Substitutions in a nanobody against a DUF4443 domain-containing protein

The target is a DUF4443 domain-containing protein from Candidatus Naiadarchaeales: MKTLSAPSFANFSDYDLVKALLLISSEPLGRNQLMKKLELTEASTRSLMKKLAAAKFVKTTTKGISLNSAGAGFVNKIKGVLSGPVQINYGNFSIAFRIVNAASMVSVGLEQRDSAIRAGAAGCLVLVYRGNRLILPGGEGMENVYIDIFNGVSQNFKLAEGDAVIVAFANAKRHAEIGAWAAAKTLLLAKNI

The starting nanobody and first template, numbered sequentially rather than by an antibody scheme: QVQLQQSGGGLVQAGGSLRLSCAASGRDISGQSFGWFRQAPGKEREFVGGIGGLIRTTTYADSVRGRFTISRDDAKATVYLQMNSLKPEDTAVYYCATDFLGFNVDDPEYYDIWGQGTQVTVSS

All structures and outcomes here are model predictions, and none has been checked by experiment.

Trial 1. What happens when the nanobody's CDR3 receives L101Q+D106Y? Result: Predicted affinity falls sharply, and the template is kept. Binder L101 lies against target F12, D14, L17 and K51, while binder D106 forms a salt bridge with target K56. The pair makes the first position polar and removes the charge from the second. The variant has no reliable modelled pose, and the loss cannot be assigned to either substitution.

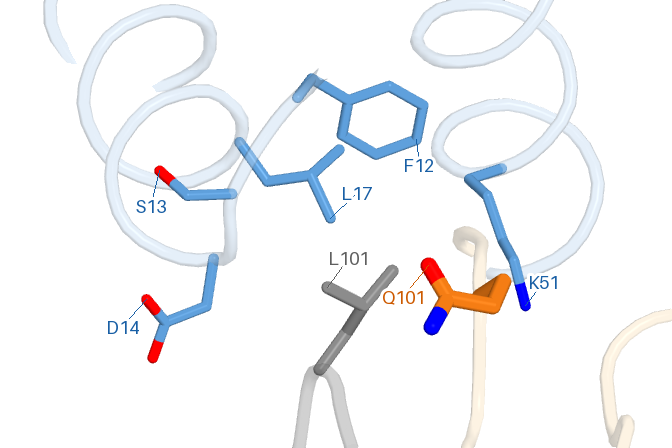
L101Q overlaid on the template's pose near target F12, D14, L17 and K51, with the old side chain gray, the new one orange and target residues blue. Only one of the repeated predictions is pictured each time, with dashes for its possible hydrogen bonds; the discussion ignores those that don't recur across predictions.

Trial 2. How does L54A, in CDR2, compare with the template? Result: It scores far below and is discarded. Binder L54 rests on a hydrophobic patch formed by target I78, W181, L188 and L189, and with alanine the model finds no convincing placement. Because this substitution is made alone, it shows that position 54 matters, probably because a methyl group is too short to cover the patch.

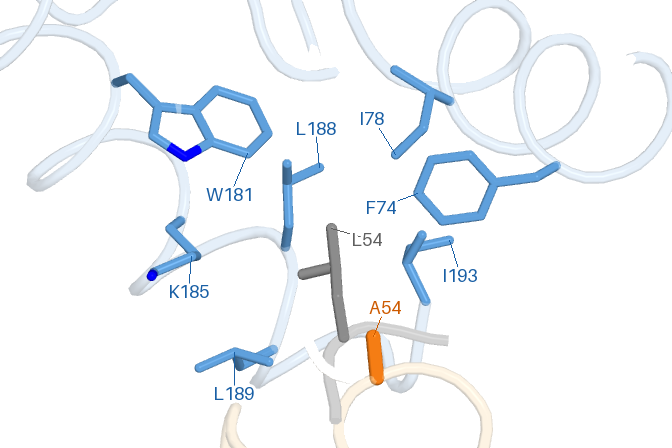
L54A with target I78, W181, L188 and L189.

Trial 3. What is the effect of F103Q+V105Y in CDR3? Result: The pair is computed to be highly unfavorable and is dropped. Binder F103 sits among target L17, L21, A55, F57 and F74, and binder V105 meets target A55. No dependable pose emerges for the variant. A polar amide seems a poor replacement for a ring in such nonpolar surroundings, although the bulk of tyrosine at 105 could also be responsible.

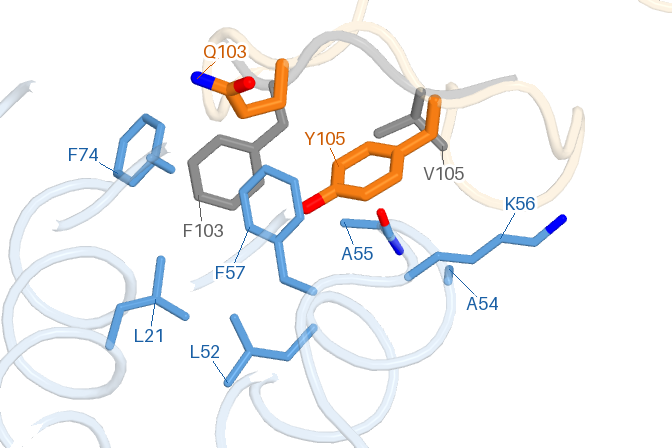
F103Q+V105Y overlaid on the template's pose near target L21, A55, F57 and F74.

Trial 4. How does the binder fare with S30E+D112S, in CDR1 and CDR3 respectively? Result: It scores far below the template, which stays. Binder S30 only grazes target L189, whereas binder D112 pairs with the charge of target K51. The substitutions put an acid beside a hydrophobic residue and take one away from a lysine. Either might cost something, but the variant's placement is too uncertain to tell.

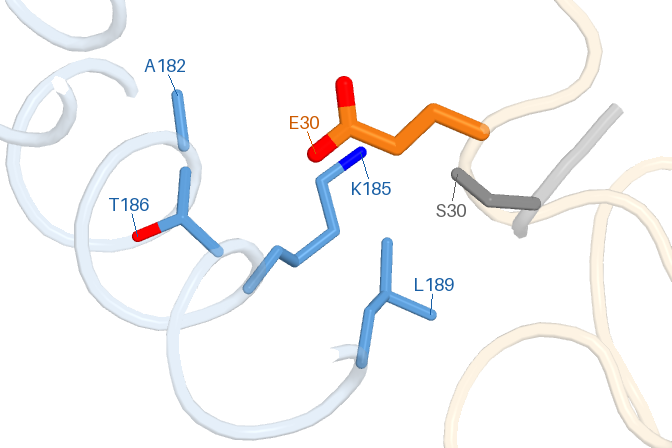
S30E with target K185, T186 and L189.

Trial 5. What follows from L54I+D112E, in CDR2 and CDR3? Result: The pair is predicted to be neutral, so the template is unchanged. Binder I54 keeps target W181 and L188, exchanging I78 and L189 for K185 and I193. Binder E112 loses the salt bridge and merely brushes target L4, S5, A6 and K51, and binder I113 comes away from target L4. The patch at 54 apparently accepts another aliphatic side chain of the same size, and the salt bridge at 112 looks dispensable here.

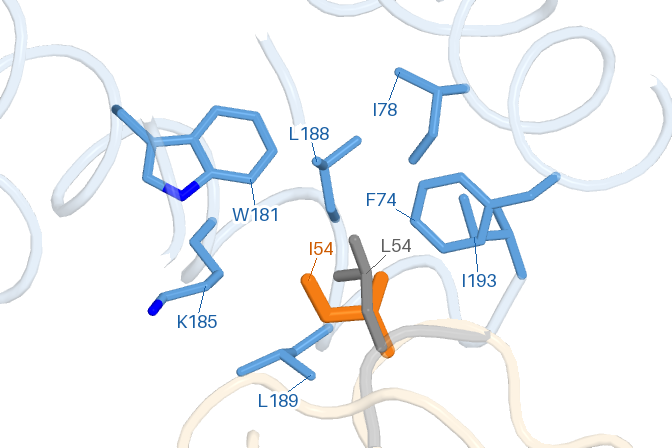
L54I with target I78, W181, K185, L188, L189 and I193.

Trial 6. What does L54F+T57I do in CDR2? Result: Predicted affinity falls steeply, and neither substitution is kept. Binder L54 occupies the patch around target W181, while binder T57 makes only glancing contact with target K77. Both replacements are hydrophobic, yet the complex cannot be modelled with confidence. A rigid ring may fit poorly where leucine and isoleucine fit, though the loss of the hydroxyl at 57 may contribute.

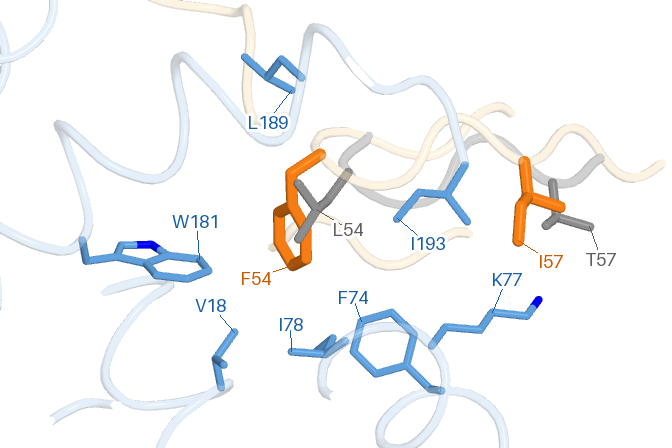
L54F+T57I with target F74, K77, I78 and W181.

Trial 7. Where does V105M+D112V, in CDR3, stand against the template? Result: It scores far below and is set aside. The pair lengthens the binder side chain that touches target A55 and replaces the acid facing target K51 with a nonpolar group. No trustworthy pose results. Since trial 5 gives up the same salt bridge without a net penalty, that loss alone is an incomplete explanation.

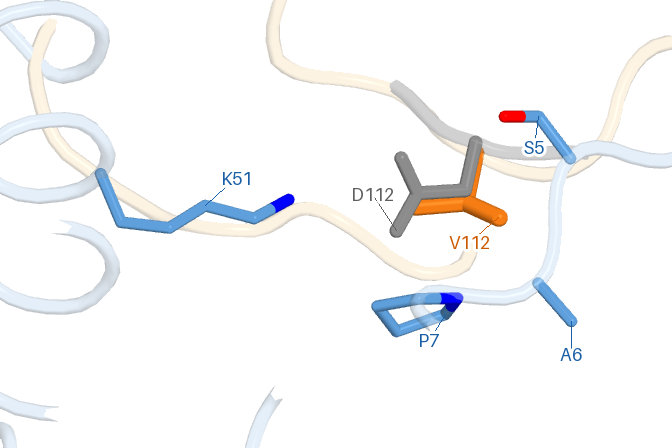
D112V overlaid on the template's pose near target S5, A6, P7 and K51.

Trial 8. What is predicted for I55L+R56N in CDR2? Result: The combination is computed to be very unfavorable, and the template remains. Binder I55 nestles against target F74, K77 and I193, and binder R56 lightly touches target L189, N192 and I193. Leucine moves the branch point at 55, while asparagine shortens 56 and removes its charge. The model cannot settle on a pose, leaving either change a possible cause.

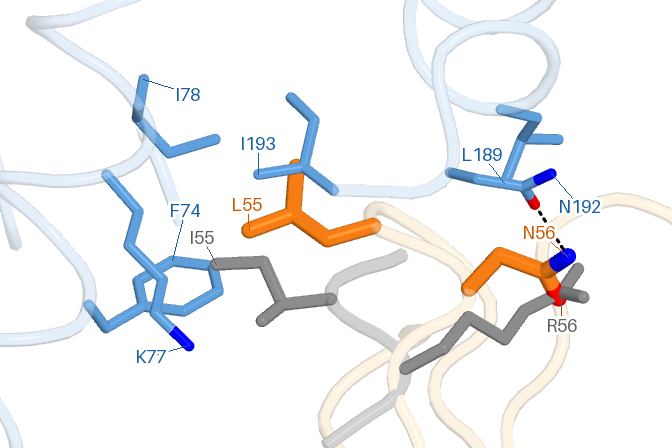
I55L+R56N with target F74, K77, L189, N192 and I193.

Trial 9. How does CDR3 respond to L101W+D112A? Result: Predicted affinity drops a long way, and the pair is rejected. Tryptophan puts a much larger group where binder L101 meets target F12, D14, L17 and K51, and alanine removes the binder acid beside K51. Crowding at 101 is plausible, but with no reliable structure it cannot be separated from the change at 112.

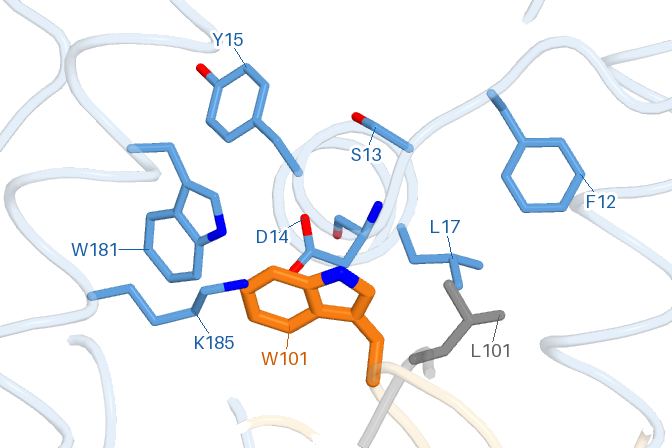
L101W overlaid on the template's pose near target F12, D14, L17 and W181.

Trial 10. What does R56L do on its own in CDR2? Result: It is predicted to be strongly deleterious and is not retained. Binder R56 only skims target L189, N192 and I193, yet leucine leaves the nanobody without a credible pose. Such slight contacts do not explain so large an effect. Arginine's length or charge may matter, which would also fit trial 8.

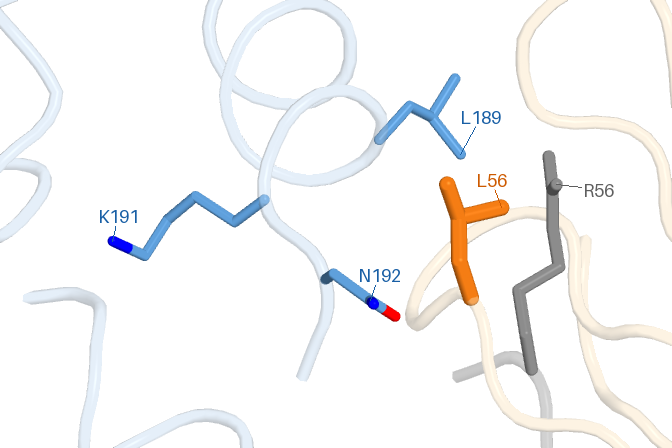
R56L with target L189, K191 and N192.

Trial 11. What comes of I55V+Y110F, in CDR2 and CDR3? Result: Predicted affinity rises, and this variant becomes the template. Binder V55 keeps target F74, K77 and I193 and adds I78. Binder F110 still lies on target K51 and A54, but lacks the tyrosine's contact with A55 and its backbone hydrogen bond to K51. Elsewhere, binder R56 gains a hydrogen bond to target N192, binder V105 reaches target A54, and binder D112 loses its salt bridge. The slightly smaller side chains may let the loops seat better, though neither earns the credit alone.

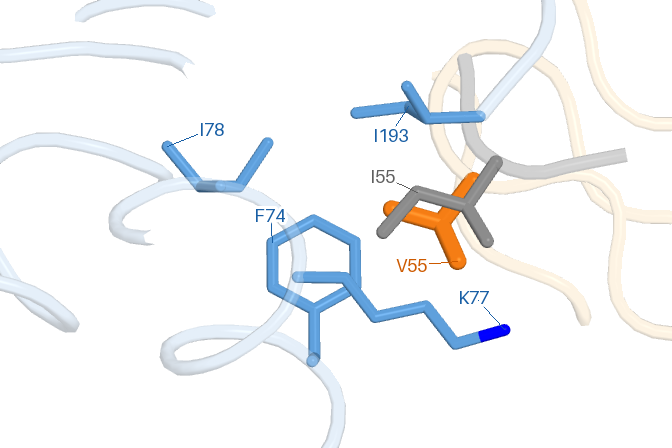
I55V with target F74, K77, I78 and I193.

Trial 12. How does V55G+D99Y, in CDR2 and CDR3, compare with this template? Result: It scores far below and goes no further. Glycine removes the binder side chain that covers target F74, K77, I78 and I193, and tyrosine replaces binder D99, which forms a salt bridge with target K51. The variant's pose is unresolved. Lost packing, a looser CDR2 and lost charge pairing are all possible reasons.

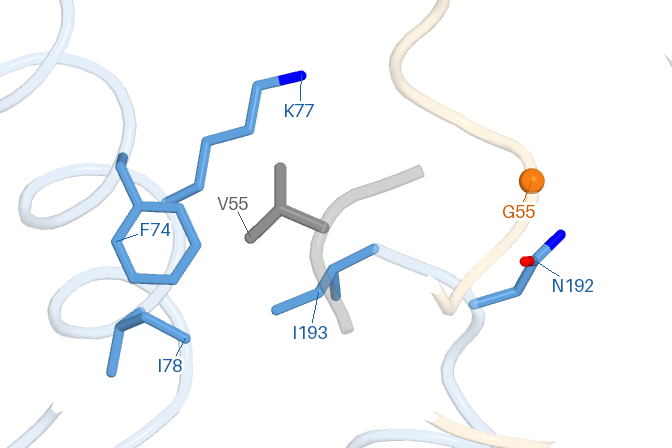
V55G overlaid on the template's pose near target F74, K77, I78 and I193.

Trial 13. What happens with L101Q+N104L in CDR3? Result: The pair is predicted to be strongly beneficial and forms the new template. Binder Q101 preserves leucine's packing against target F12, D14 and L17, and adds hydrogen bonds to the F12 backbone and to K51. Binder L104 just brushes target A55, where asparagine had no lasting contact. Glutamine seems suited to this partly polar site, but L101Q also appears in trial 1, so any benefit presumably depends on its surroundings, and L104 may share the credit.

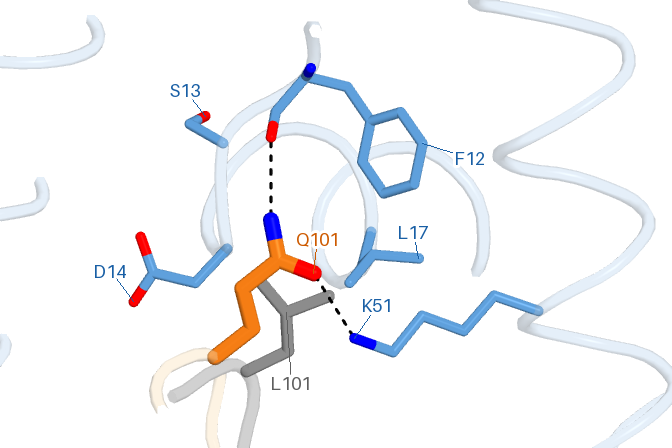
L101Q with target F12, S13, D14, L17 and K51.

Trial 14. What is the outcome of F103H+I113Y in CDR3? Result: Predicted affinity falls heavily, so the template stands. Binder F103 is now surrounded by target L17, V18, L21, F57 and F74, while binder I113 has no persistent target contact. The variant cannot be placed reliably. Histidine is smaller and more polar than phenylalanine and probably suits this pocket poorly, although an indirect effect from 113 remains possible.

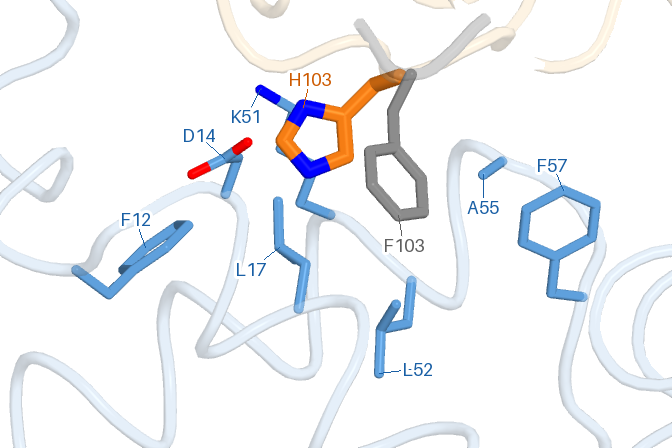
F103H overlaid on the template's pose near target L17, L52, A55 and F57.

Trial 15. How does L54F+F103Y, in CDR2 and CDR3, perform? Result: It is computed to be highly unfavorable and is abandoned. The pair enlarges the binder residue on target I78, W181, L188 and L189 and adds a hydroxyl to the ring beside target L17, L21 and F57. No well-defined pose is found. Burying a hydroxyl could be costly, but L54F is also present in trial 6 and might account for the drop by itself.

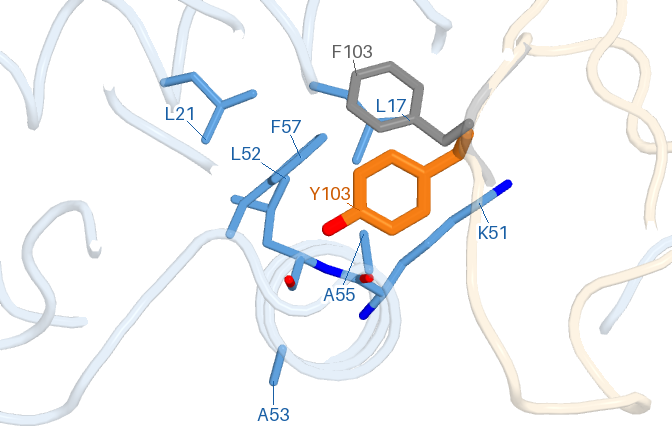
F103Y overlaid on the template's pose near target L17, L21, A55 and F57.

Trial 16. What effect does D99N+F100Y have in CDR3? Result: The variant scores far below the template and is not carried forward. The salt bridge from binder D99 to target K51 dwindles to a faint contact with N99, and the nanobody shifts on the target. Neither phenylalanine nor tyrosine at 100 makes a stable target contact. As asparagine has nearly the shape of aspartate, the missing charge is the likelier cause, though it is not tested alone.

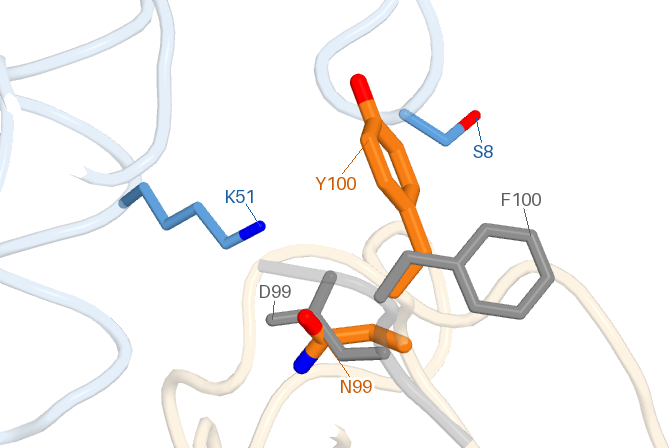
D99N+F100Y with target S8 and K51.

Trial 17. What does D106Y do on its own in CDR3? Result: Predicted affinity rises, and the substitution is kept. The salt bridge with target K56 gives way to packing of binder Y106 against target A55 and K56, with a hydrogen bond between its backbone and that of target A54. Binder V105 also gains contact with target K51. Close packing at this helix end seems worth more than the charge pair. Both substitutions from trial 1 are now present, alongside I55V, N104L and Y110F, which shows how much their computed effect depends on context.

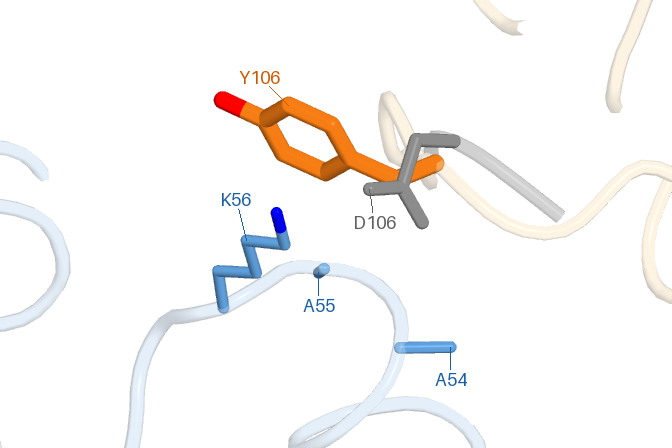
D106Y with target A54, A55 and K56.

The best design carries I55V+L101Q+N104L+D106Y+Y110F, has a confidently modelled interface and scores far above the start: QVQLQQSGGGLVQAGGSLRLSCAASGRDISGQSFGWFRQAPGKEREFVGGIGGLVRTTTYADSVRGRFTISRDDAKATVYLQMNSLKPEDTAVYYCATDFQGFLVYDPEFYDIWGQGTQVTVSS

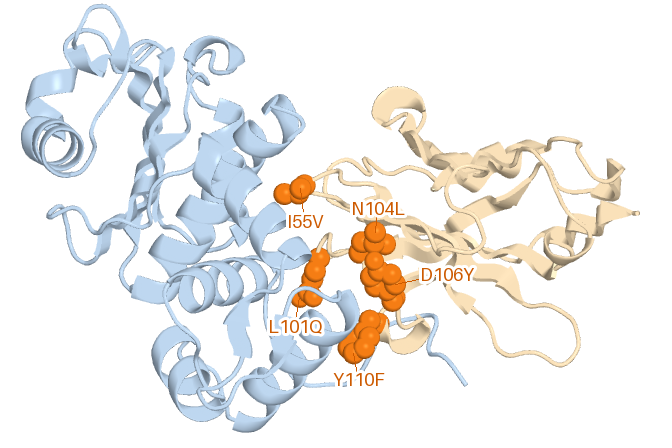
The whole final complex, with the target pale blue, the binder pale orange and side chains that differ from the start as orange spheres.

On this target, the predictions favor a binder that covers its hydrophobic surfaces with side chains of well-matched size. In CDR2, that means leucine or possibly isoleucine at 54 against target W181 and L188, valine at 55 against target F74, K77, I78 and I193, and arginine at 56 beside target N192. In CDR3, it means phenylalanine at 103 among target L17, V18, L21, F57 and F74, with valine at 105, tyrosine at 106 and phenylalanine at 110 along the target stretch from K50 to K56.

The favored polar contacts center on target K51, which pairs with aspartate at binder position 99 and hydrogen-bonds to glutamine at 101, the latter adopted together with leucine at 104. The starting salt bridges from binder positions 106 and 112 appear expendable.

The clearest changes to avoid are alanine at 54 and leucine at 56, each predicted to be deleterious alone. Paired substitutions also argue, less firmly, against phenylalanine at 54, glycine at 55, loss of the acid at 99, tryptophan at 101 and more polar side chains at 103.